# Designing a minibinder against an archaeal DUF6036 protein

A loop proline, flanked by a glutamate and an arginine, marks this site on the DUF6036 domain-containing protein from a Euryarchaeota archaeon. A helix bearing aromatic residues and the edge of a strand lie nearby. Every structure and outcome here is a computed view of the interface, not a laboratory measurement.

Target sequence: MEEDLLNLLKLLREKRVKYAVHDGFAVGYYSEPRATRDVDLIVLAKDIPRVQKLLPEMYREGERYVLEMTPLYVEIWEASSDHDLLSLKRRKAKRVMIGEEETVVYLLSPEDLIIKKLDRFSYKDRIDIRAILDSVKVNTEYIRRWVVLRRDLMRRWKEVAEDTARIDRERREKGFL

Starting binder, 72 residues: SKKLIKRVKRLIKRAAKLLKKNNSSMLKKIYDDLQSQYDALKGKVDVPMSGLAIVLLFNQIEAYLDRIEAKQ

The two are predicted to dock like this:
Amino acid sequence: MEEDLLNLLKLLREKRVKYAVHDGFAVGYYSEPRATRDVDLIVLAKDIPRVQKLLPEMYREGERYVLEMTPLYVEIWEASSDHDLLSLKRRKAKRVMIGEEETVVYLLSPEDLIIKKLDRFSYKDRIDIRAILDSVKVNTEYIRRWVVLRRDLMRRWKEVAEDTARIDRERREKGFL
Amino acid sequence: SKKLIKRVKRLIKRAAKLLKKNNSSMLKKIYDDLQSQYDALKGKVDVPMSGLAIVLLFNQIEAYLDRIEAKQ
Repeated sequence: MEEDLLNLLKLLREKRVKYAVHDGFAVGYYSEPRATRDVDLIVLAKDIPRVQKLLPEMYREGERYVLEMTPLYVEIWEASSDHDLLSLKRRKAKRVMIGEEETVVYLLSPEDLIIKKLDRFSYKDRIDIRAILDSVKVNTEYIRRWVVLRRDLMRRWKEVAEDTARIDRERREKGFL
Repeated sequence: SKKLIKRVKRLIKRAAKLLKKNNSSMLKKIYDDLQSQYDALKGKVDVPMSGLAIVLLFNQIEAYLDRIEAKQ
């Protein structure tokens, strides 16, 4: 229910558990609106035991922790990599409405969302990256500093940049702008 | 519930104004979705607002409209 999510986010803030929303909701926030089935959070790995104590109903499923808030799931992932840690420090505070209450939610930055999706790079992740790039201005120099650390990330970033340039050319040739 | 209806009405007005200037299929979809939700909300008395996903969607719609309006 709406109150359950609101209460969770308030509890995390009250207990000073640093979190950021990533994946579907955050992508839709920065790009074209889309329905999401999950609310995905990252939380510092060191804070997970405390969250488990606060939320006994949370259970582990593979590499994630799950809270059922029918009809949605809240998924909590451990932030442990250098990028995860930095992305939590760089999280963006946004005013949102949950139910009838305005509250603050922390999202990953658009740049850090892109970097995480380059790391996974599923077909859906590729679409999501292009949607973000089409919708908001991003700090591409920051993204480059991360992708140069791995050849596969550099390749994926170049592929997405080429896809974006091709789409822009096709739009101009068809007179859409 | 009144607060939510008021919010949806404001979003509908913003989308309509933008549609007059930019005949975007995405804006048209947003307008239609908002109108459908407004109609549903008006038919209810005091129920919790629809599914959590729809409430979260309103936040994404507002962010989208904010960005389009900023490009004026």

The binder's third helix makes most of the starting contacts, with the first two helices assisting. Each round alters the parent sequence, meaning the best design so far.

## Round 1: L57F + Q60L + A63I + R67K

Binder Leu57 rests on target Pro33 and Arg34, and binder Ala63 on target Tyr29. Binder Gln60 hydrogen-bonds to the target backbone at Phe25 and Arg34, and binder Arg67 does so at Tyr29, Tyr30 and Ser31.

Together, the substitutions sharply lower predicted affinity. No reliable pose emerges. Leucine cannot supply glutamine's hydrogen bonds, but any of the changes could be responsible.

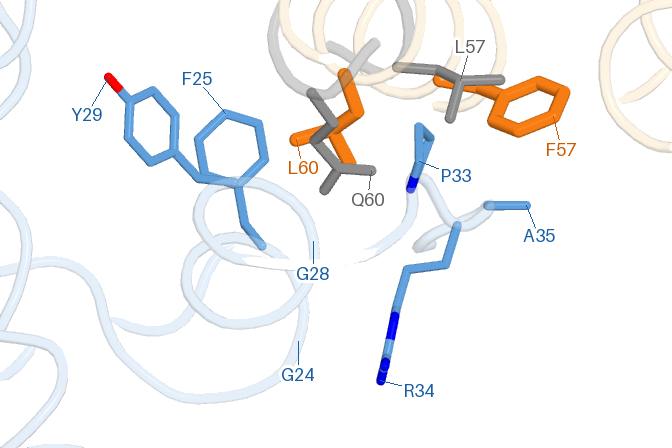
Q60L and L57F near target Phe25, Pro33 and Arg34, with old side chains gray, new ones orange and target residues blue. The close-ups each come from a single predicted structure, whose polar contacts are dashed; the description keeps to bonds found in a majority of the models.

## Round 2: V55S

Binder Val55, in the third helix, lies against target Glu2 and Ile98.

In a word, the prediction is better, and V55S joins the parent sequence. Serine hydrogen-bonds to the backbone of target Gly99. A small hydroxyl probably suits this loop because it can satisfy an exposed polar group that valine cannot.

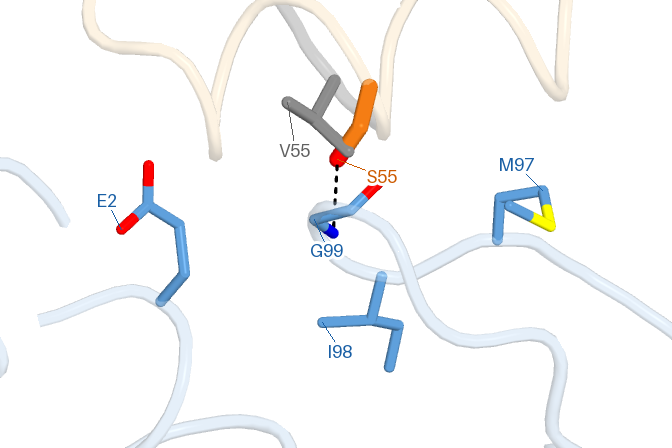
V55S beside target Glu2, Ile98 and Gly99.

## Round 3: R7E + N59D

Binder Arg7, in the first helix, leans on target Met97. Binder Asn59 touches target Val96 and hydrogen-bonds to the Met97 backbone.

The pair is a large predicted regression from the parent sequence, with no dependable pose. Both add negative charge near a glutamate-rich target loop, so repulsion is plausible.

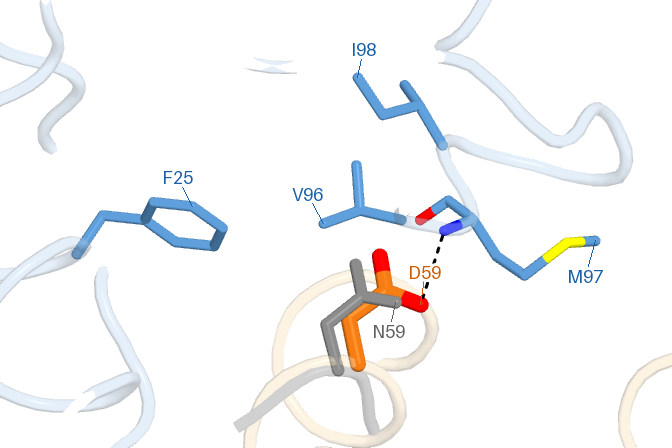
N59D beside target Val96 and Met97.

## Round 4: A63I

Binder Ala63 sits against target Tyr29, between binder Gln60 and Arg67.

In this variant, predicted recognition of the target is much poorer. Isoleucine still touches Tyr29, but Gln60 loses its packing on target Phe25, and Arg67 loses target Tyr30. The branched side chain probably props the helix away from the surface.

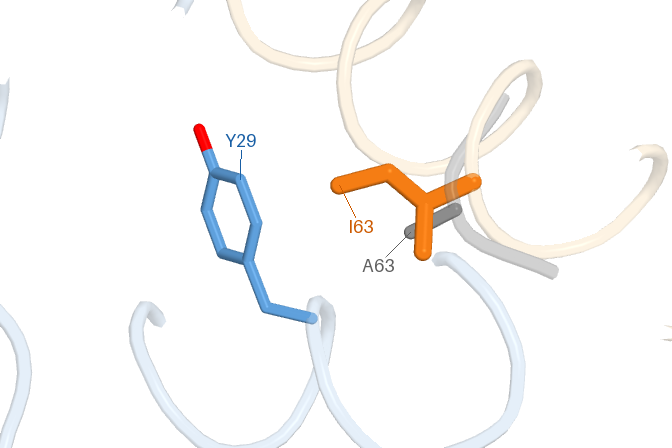
A63I against target Tyr29.

## Round 5: L52N + R67K

Binder Leu52 contacts target Glu2, Leu5 and Leu72. Binder Arg67 bonds to the target backbone from Tyr29 to Ser31.

With these substitutions, modelled association deteriorates severely, and no pose is trustworthy. An amide may suit the leucine patch poorly, and lysine lacks arginine's broad hydrogen-bonding head.

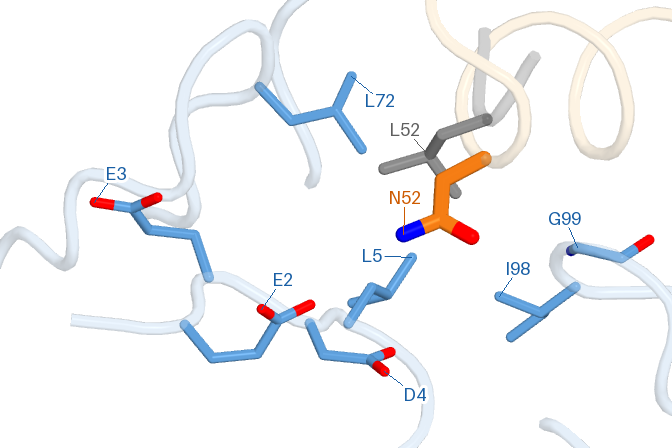
L52N near target Glu2, Leu5 and Leu72.

## Round 6: N23L + S55L

Binder Asn23 lies in a loop without steady target contact, while binder Ser55 bonds to target Gly99.

Predicted binding is weakened relative to the parent sequence. Leu23 stays off the interface, and Leu55 touches target Glu2 instead of Gly99. The missing hydroxyl is the likelier cause, consistent with round 2.

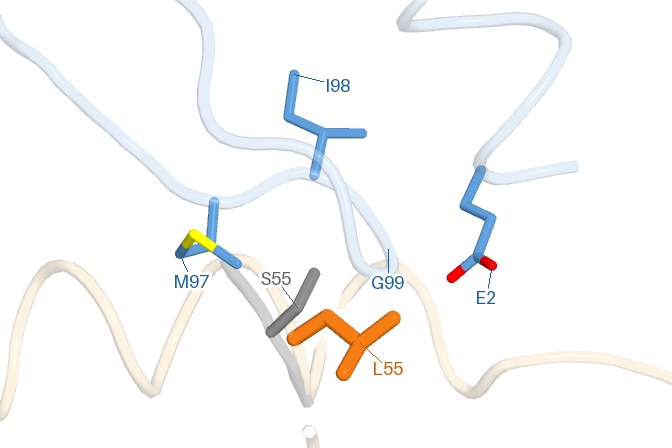
S55L near target Glu2 and Gly99.

## Round 7: S1N + R67F

Binder Ser1 hydrogen-bonds to target Glu100. Binder Arg67 makes its backbone bonds and touches target Tyr30 and Val136.

These substitutions cut predicted affinity steeply and leave the pose unresolved. Phenylalanine cannot donate side-chain hydrogen bonds, which may explain the result, though S1N could contribute.

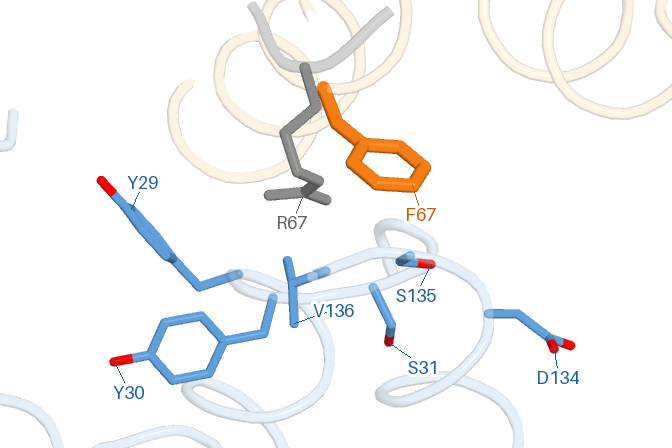
R67F, laid onto the earlier design's pose, near target Tyr29, Tyr30, Ser31 and Val136.

## Round 8: R7Y + Q60Y

Binder Arg7 contacts target Met97. Binder Gln60 nestles among target Phe25, Gly28, Tyr29 and Pro33.

The prediction, summed up, is far worse. No convincing complex forms. Tyrosine may be too bulky and rigid for the glutamine's niche, although its effect is not separated from R7Y.

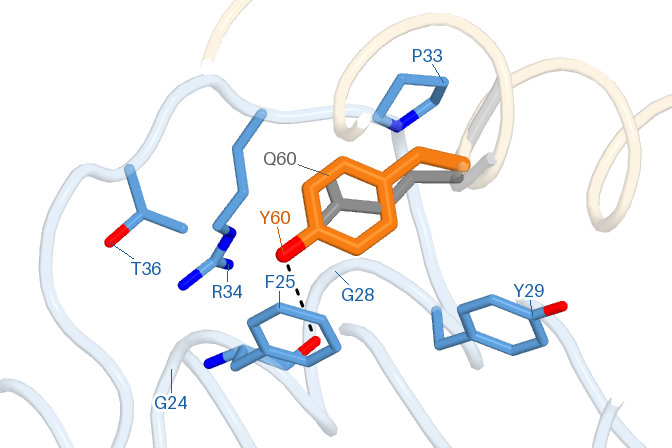
Q60Y among target Phe25, Gly28, Tyr29 and Pro33.

## Round 9: I5K + K6E + S55A + I61V

Binder Ile5 and Lys6, in the first helix, have no steady target contacts. Binder Ser55 bonds to target Gly99, and binder Ile61 rests on target Pro33.

This set marks a major computed step back from the parent sequence. Ala55 only grazes the target, Val61 keeps Pro33, and positions 5 and 6 remain uninvolved. Losing the hydroxyl probably matters, and I5K might also disturb the binder's fold.

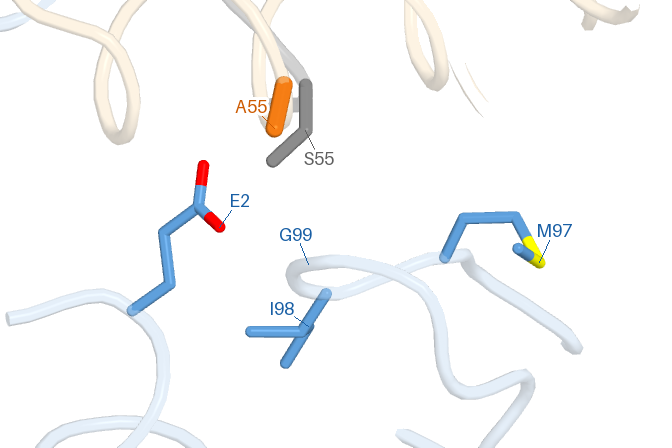
S55A near target Glu2, Met97 and Gly99.

## Round 10: L56M + Q60E

Binder Leu56 covers target Leu5 and Phe25. Binder Gln60 bridges the target backbone at Phe25 and Arg34.

Predicted recognition is poorer in this variant. Methionine keeps both partners, while glutamate bonds to the backbone of target Arg34 and Ala35 and gives up the Phe25 bond. A carboxylate normally only accepts hydrogen bonds, so glutamine's ability to donate as well may be what counts.

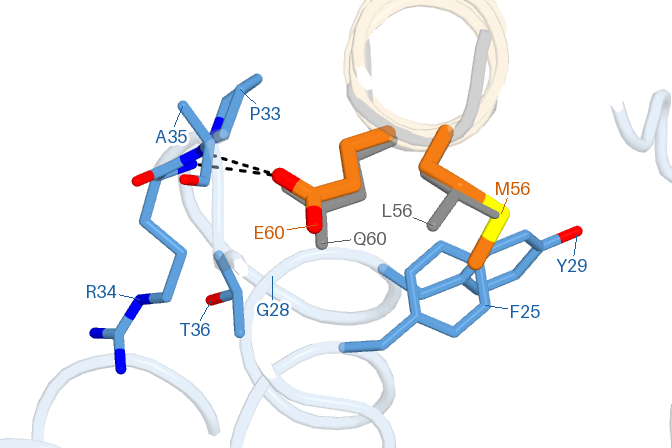
Q60E and L56M near target Phe25, Pro33, Arg34 and Ala35.

## Round 11: L52A + L57I

Binder Leu52 reaches target Glu2, Leu5 and Leu72, and binder Leu57 lies on target Pro33 and Arg34.

Modelled association seems to deteriorate. Ala52 retains only Glu2, and Ile57 shifts to target Ala35. Reduced nonpolar coverage at either position may outweigh the hydrogen bonds gained nearby.

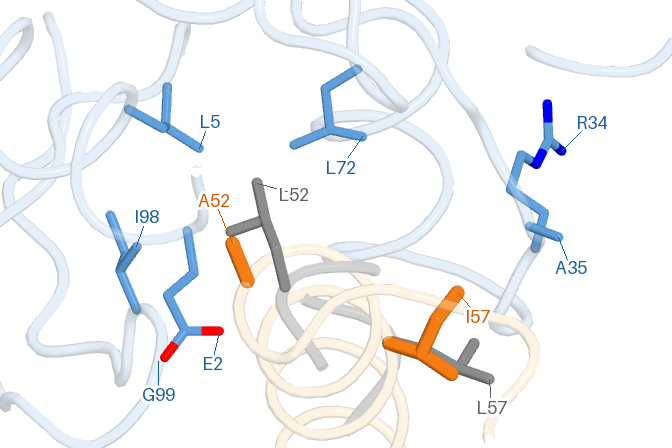
L52A and L57I near target Glu2, Leu5, Arg34, Ala35 and Leu72.

## Round 12: P48S + L52V

Binder Pro48 is a loop residue without steady target contact. Binder Leu52 sits on target Glu2, Leu5 and Leu72.

The binding prediction is improved, and both substitutions carry forward. Ser48 stays off the interface, Val52 just brushes target Leu5, Leu72, Ile98 and Gly99, and binder Ser55 gains a bond to the target Met97 backbone. Valine may let the helix settle while keeping more nonpolar surface than alanine, but the loop change could also help.

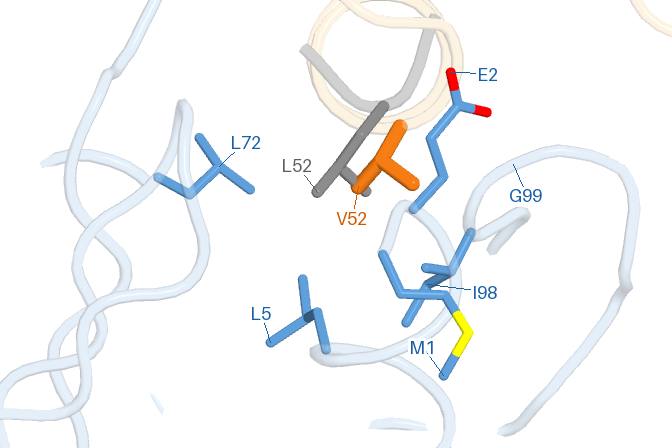
L52V near target Leu5, Leu72, Ile98 and Gly99.

## Round 13: G51S + I61P

Binder Gly51 skims target Gly99, and binder Ile61 contacts target Pro33.

The pair greatly lowers predicted affinity. The pose shifts, both new residues make only faint contact, and binder Ser55 loses its bonds to target Met97 and Gly99. A proline inside the third helix probably distorts it.

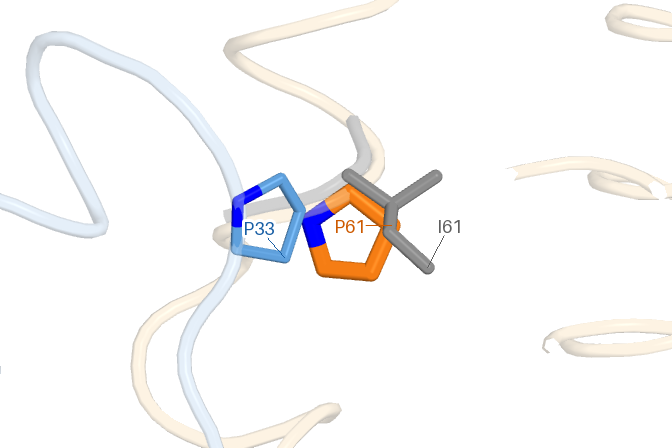
I61P beside target Pro33.

## Round 14: L56R + I61R

Binder Leu56 lies on target Leu5 and Phe25, and binder Ile61 on target Pro33.

Much worse sums up this prediction, and no credible pose remains. Long charged side chains probably fit these nonpolar contacts badly.

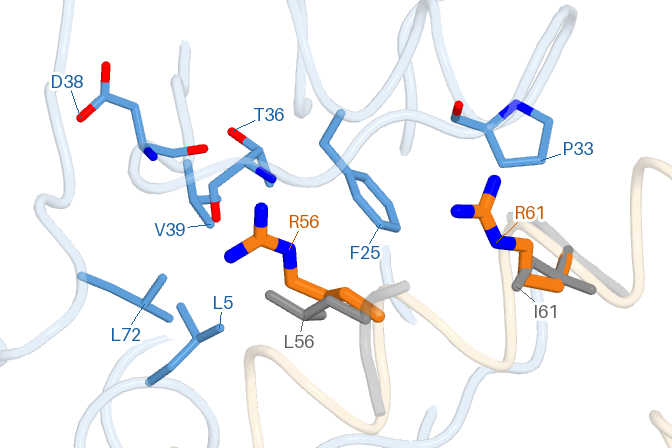
L56R and I61R, laid onto the earlier design's pose, near target Leu5, Phe25 and Pro33.

## Round 15: R7F + K9E

Binder Arg7 rests on target Met97, while binder Lys9 has no steady target partner.

The pair is a predicted improvement and enters the parent sequence. Phe7 keeps Met97, and Glu9 remains uninvolved. Binder Lys3 and Leu4 gain contacts with target Glu100 and Gly99 respectively, as binder Ser1 loses Glu100. Aromatic rings often pair well with methionine, but R7F is not isolated here, and tyrosine was tried only alongside Q60Y.

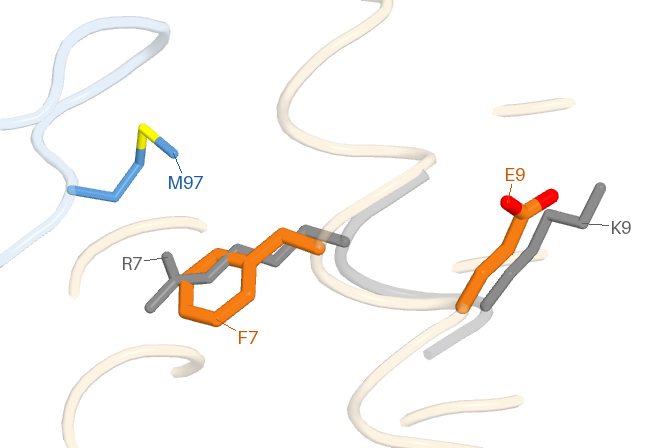
R7F and K9E, with target Met97.

## Round 16: K3R + D33V + N59T + I68A

Binder Lys3 contacts target Glu100. Binder Asn59 touches target Val96 and bonds to the Met97 backbone. Binder Asp33 and Ile68 lack steady target contacts.

Predicted recognition is better, and all four are kept. Arg3 adds packing on target Met97, and Thr59 preserves the backbone bond while reaching target Tyr29. Val33 and Ala68 stay off the interface. Threonine's hydroxyl and methyl seem suited to this mixed surface, though the credit cannot be divided.

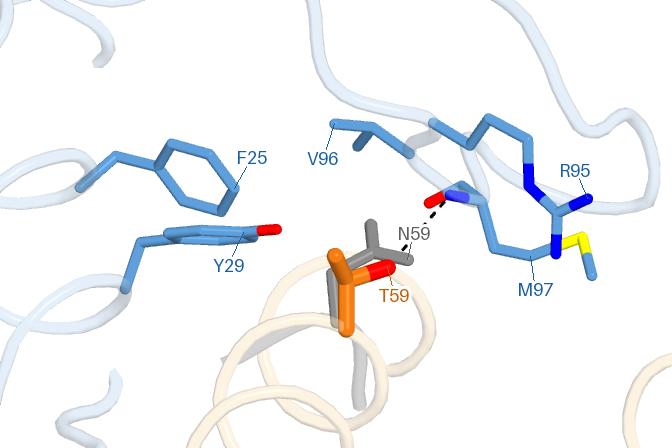
N59T near target Tyr29, Val96 and Met97.

## Round 17: T59F

Binder Thr59 touches target Tyr29 and Val96 and bonds to the Met97 backbone.

With T59F, modelled association declines. The ring spreads over target Phe25, Tyr29, Lys94, Val96 and Val105, but neither position 59 nor binder Ser55 now bonds to Met97. Broader packing apparently does not repay those hydrogen bonds.

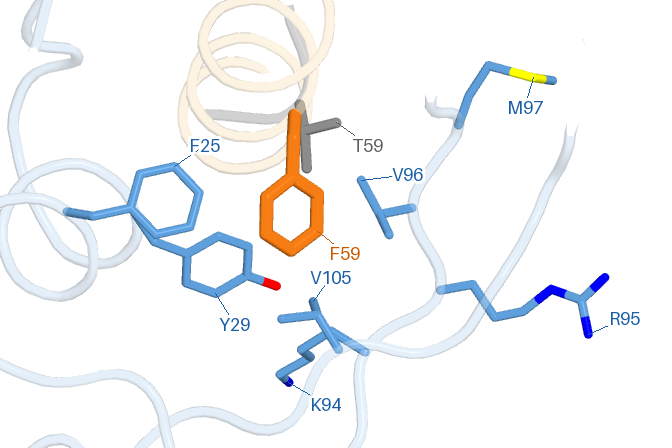
T59F among target Phe25, Tyr29, Lys94, Val96, Met97 and Val105.

## What this target wants

The best design comes from round 16 and carries K3R + R7F + K9E + D33V + P48S + L52V + V55S + N59T + I68A. It is predicted to bind far better than the start, with a confidently modelled interface.

Final sequence: SKRLIKFVERLIKRAAKLLKKNNSSMLKKIYDVLQSQYDALKGKVDVSMSGVAISLLFTQIEAYLDRAEAKQ

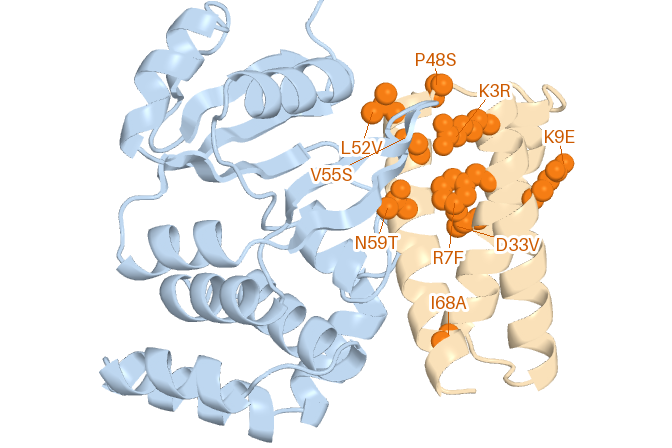
The final complex, with the target pale blue, the binder pale orange and side chains that differ from the start as orange spheres.

The predictions favor a third helix that hydrogen-bonds to exposed target backbone. Small hydroxyl residues at binder positions 55 and 59 serve the target's Met97 to Gly99 stretch. Binder Gln60 and Arg67 anchor the region from target Phe25 to Arg34, and every variant replacing either fares worse, though always with other changes.

Around these bonds, the predictions favor well-fitted nonpolar side chains on the binder: valine at 52 by target Leu72, leucine at 56 on target Phe25, and alanine at 63 against target Tyr29. Binder Leu57, Ile61 and Tyr64 surround target Pro33, while binder Arg3 and Phe7 cover target Met97.

The clearest things to avoid are extra bulk at binder position 63 and trading the hydrogen bond at 59 for a large ring. Combined substitutions also argue against proline within the third helix, charges on its nonpolar contacts, and acidic residues at 7, 59 or 60.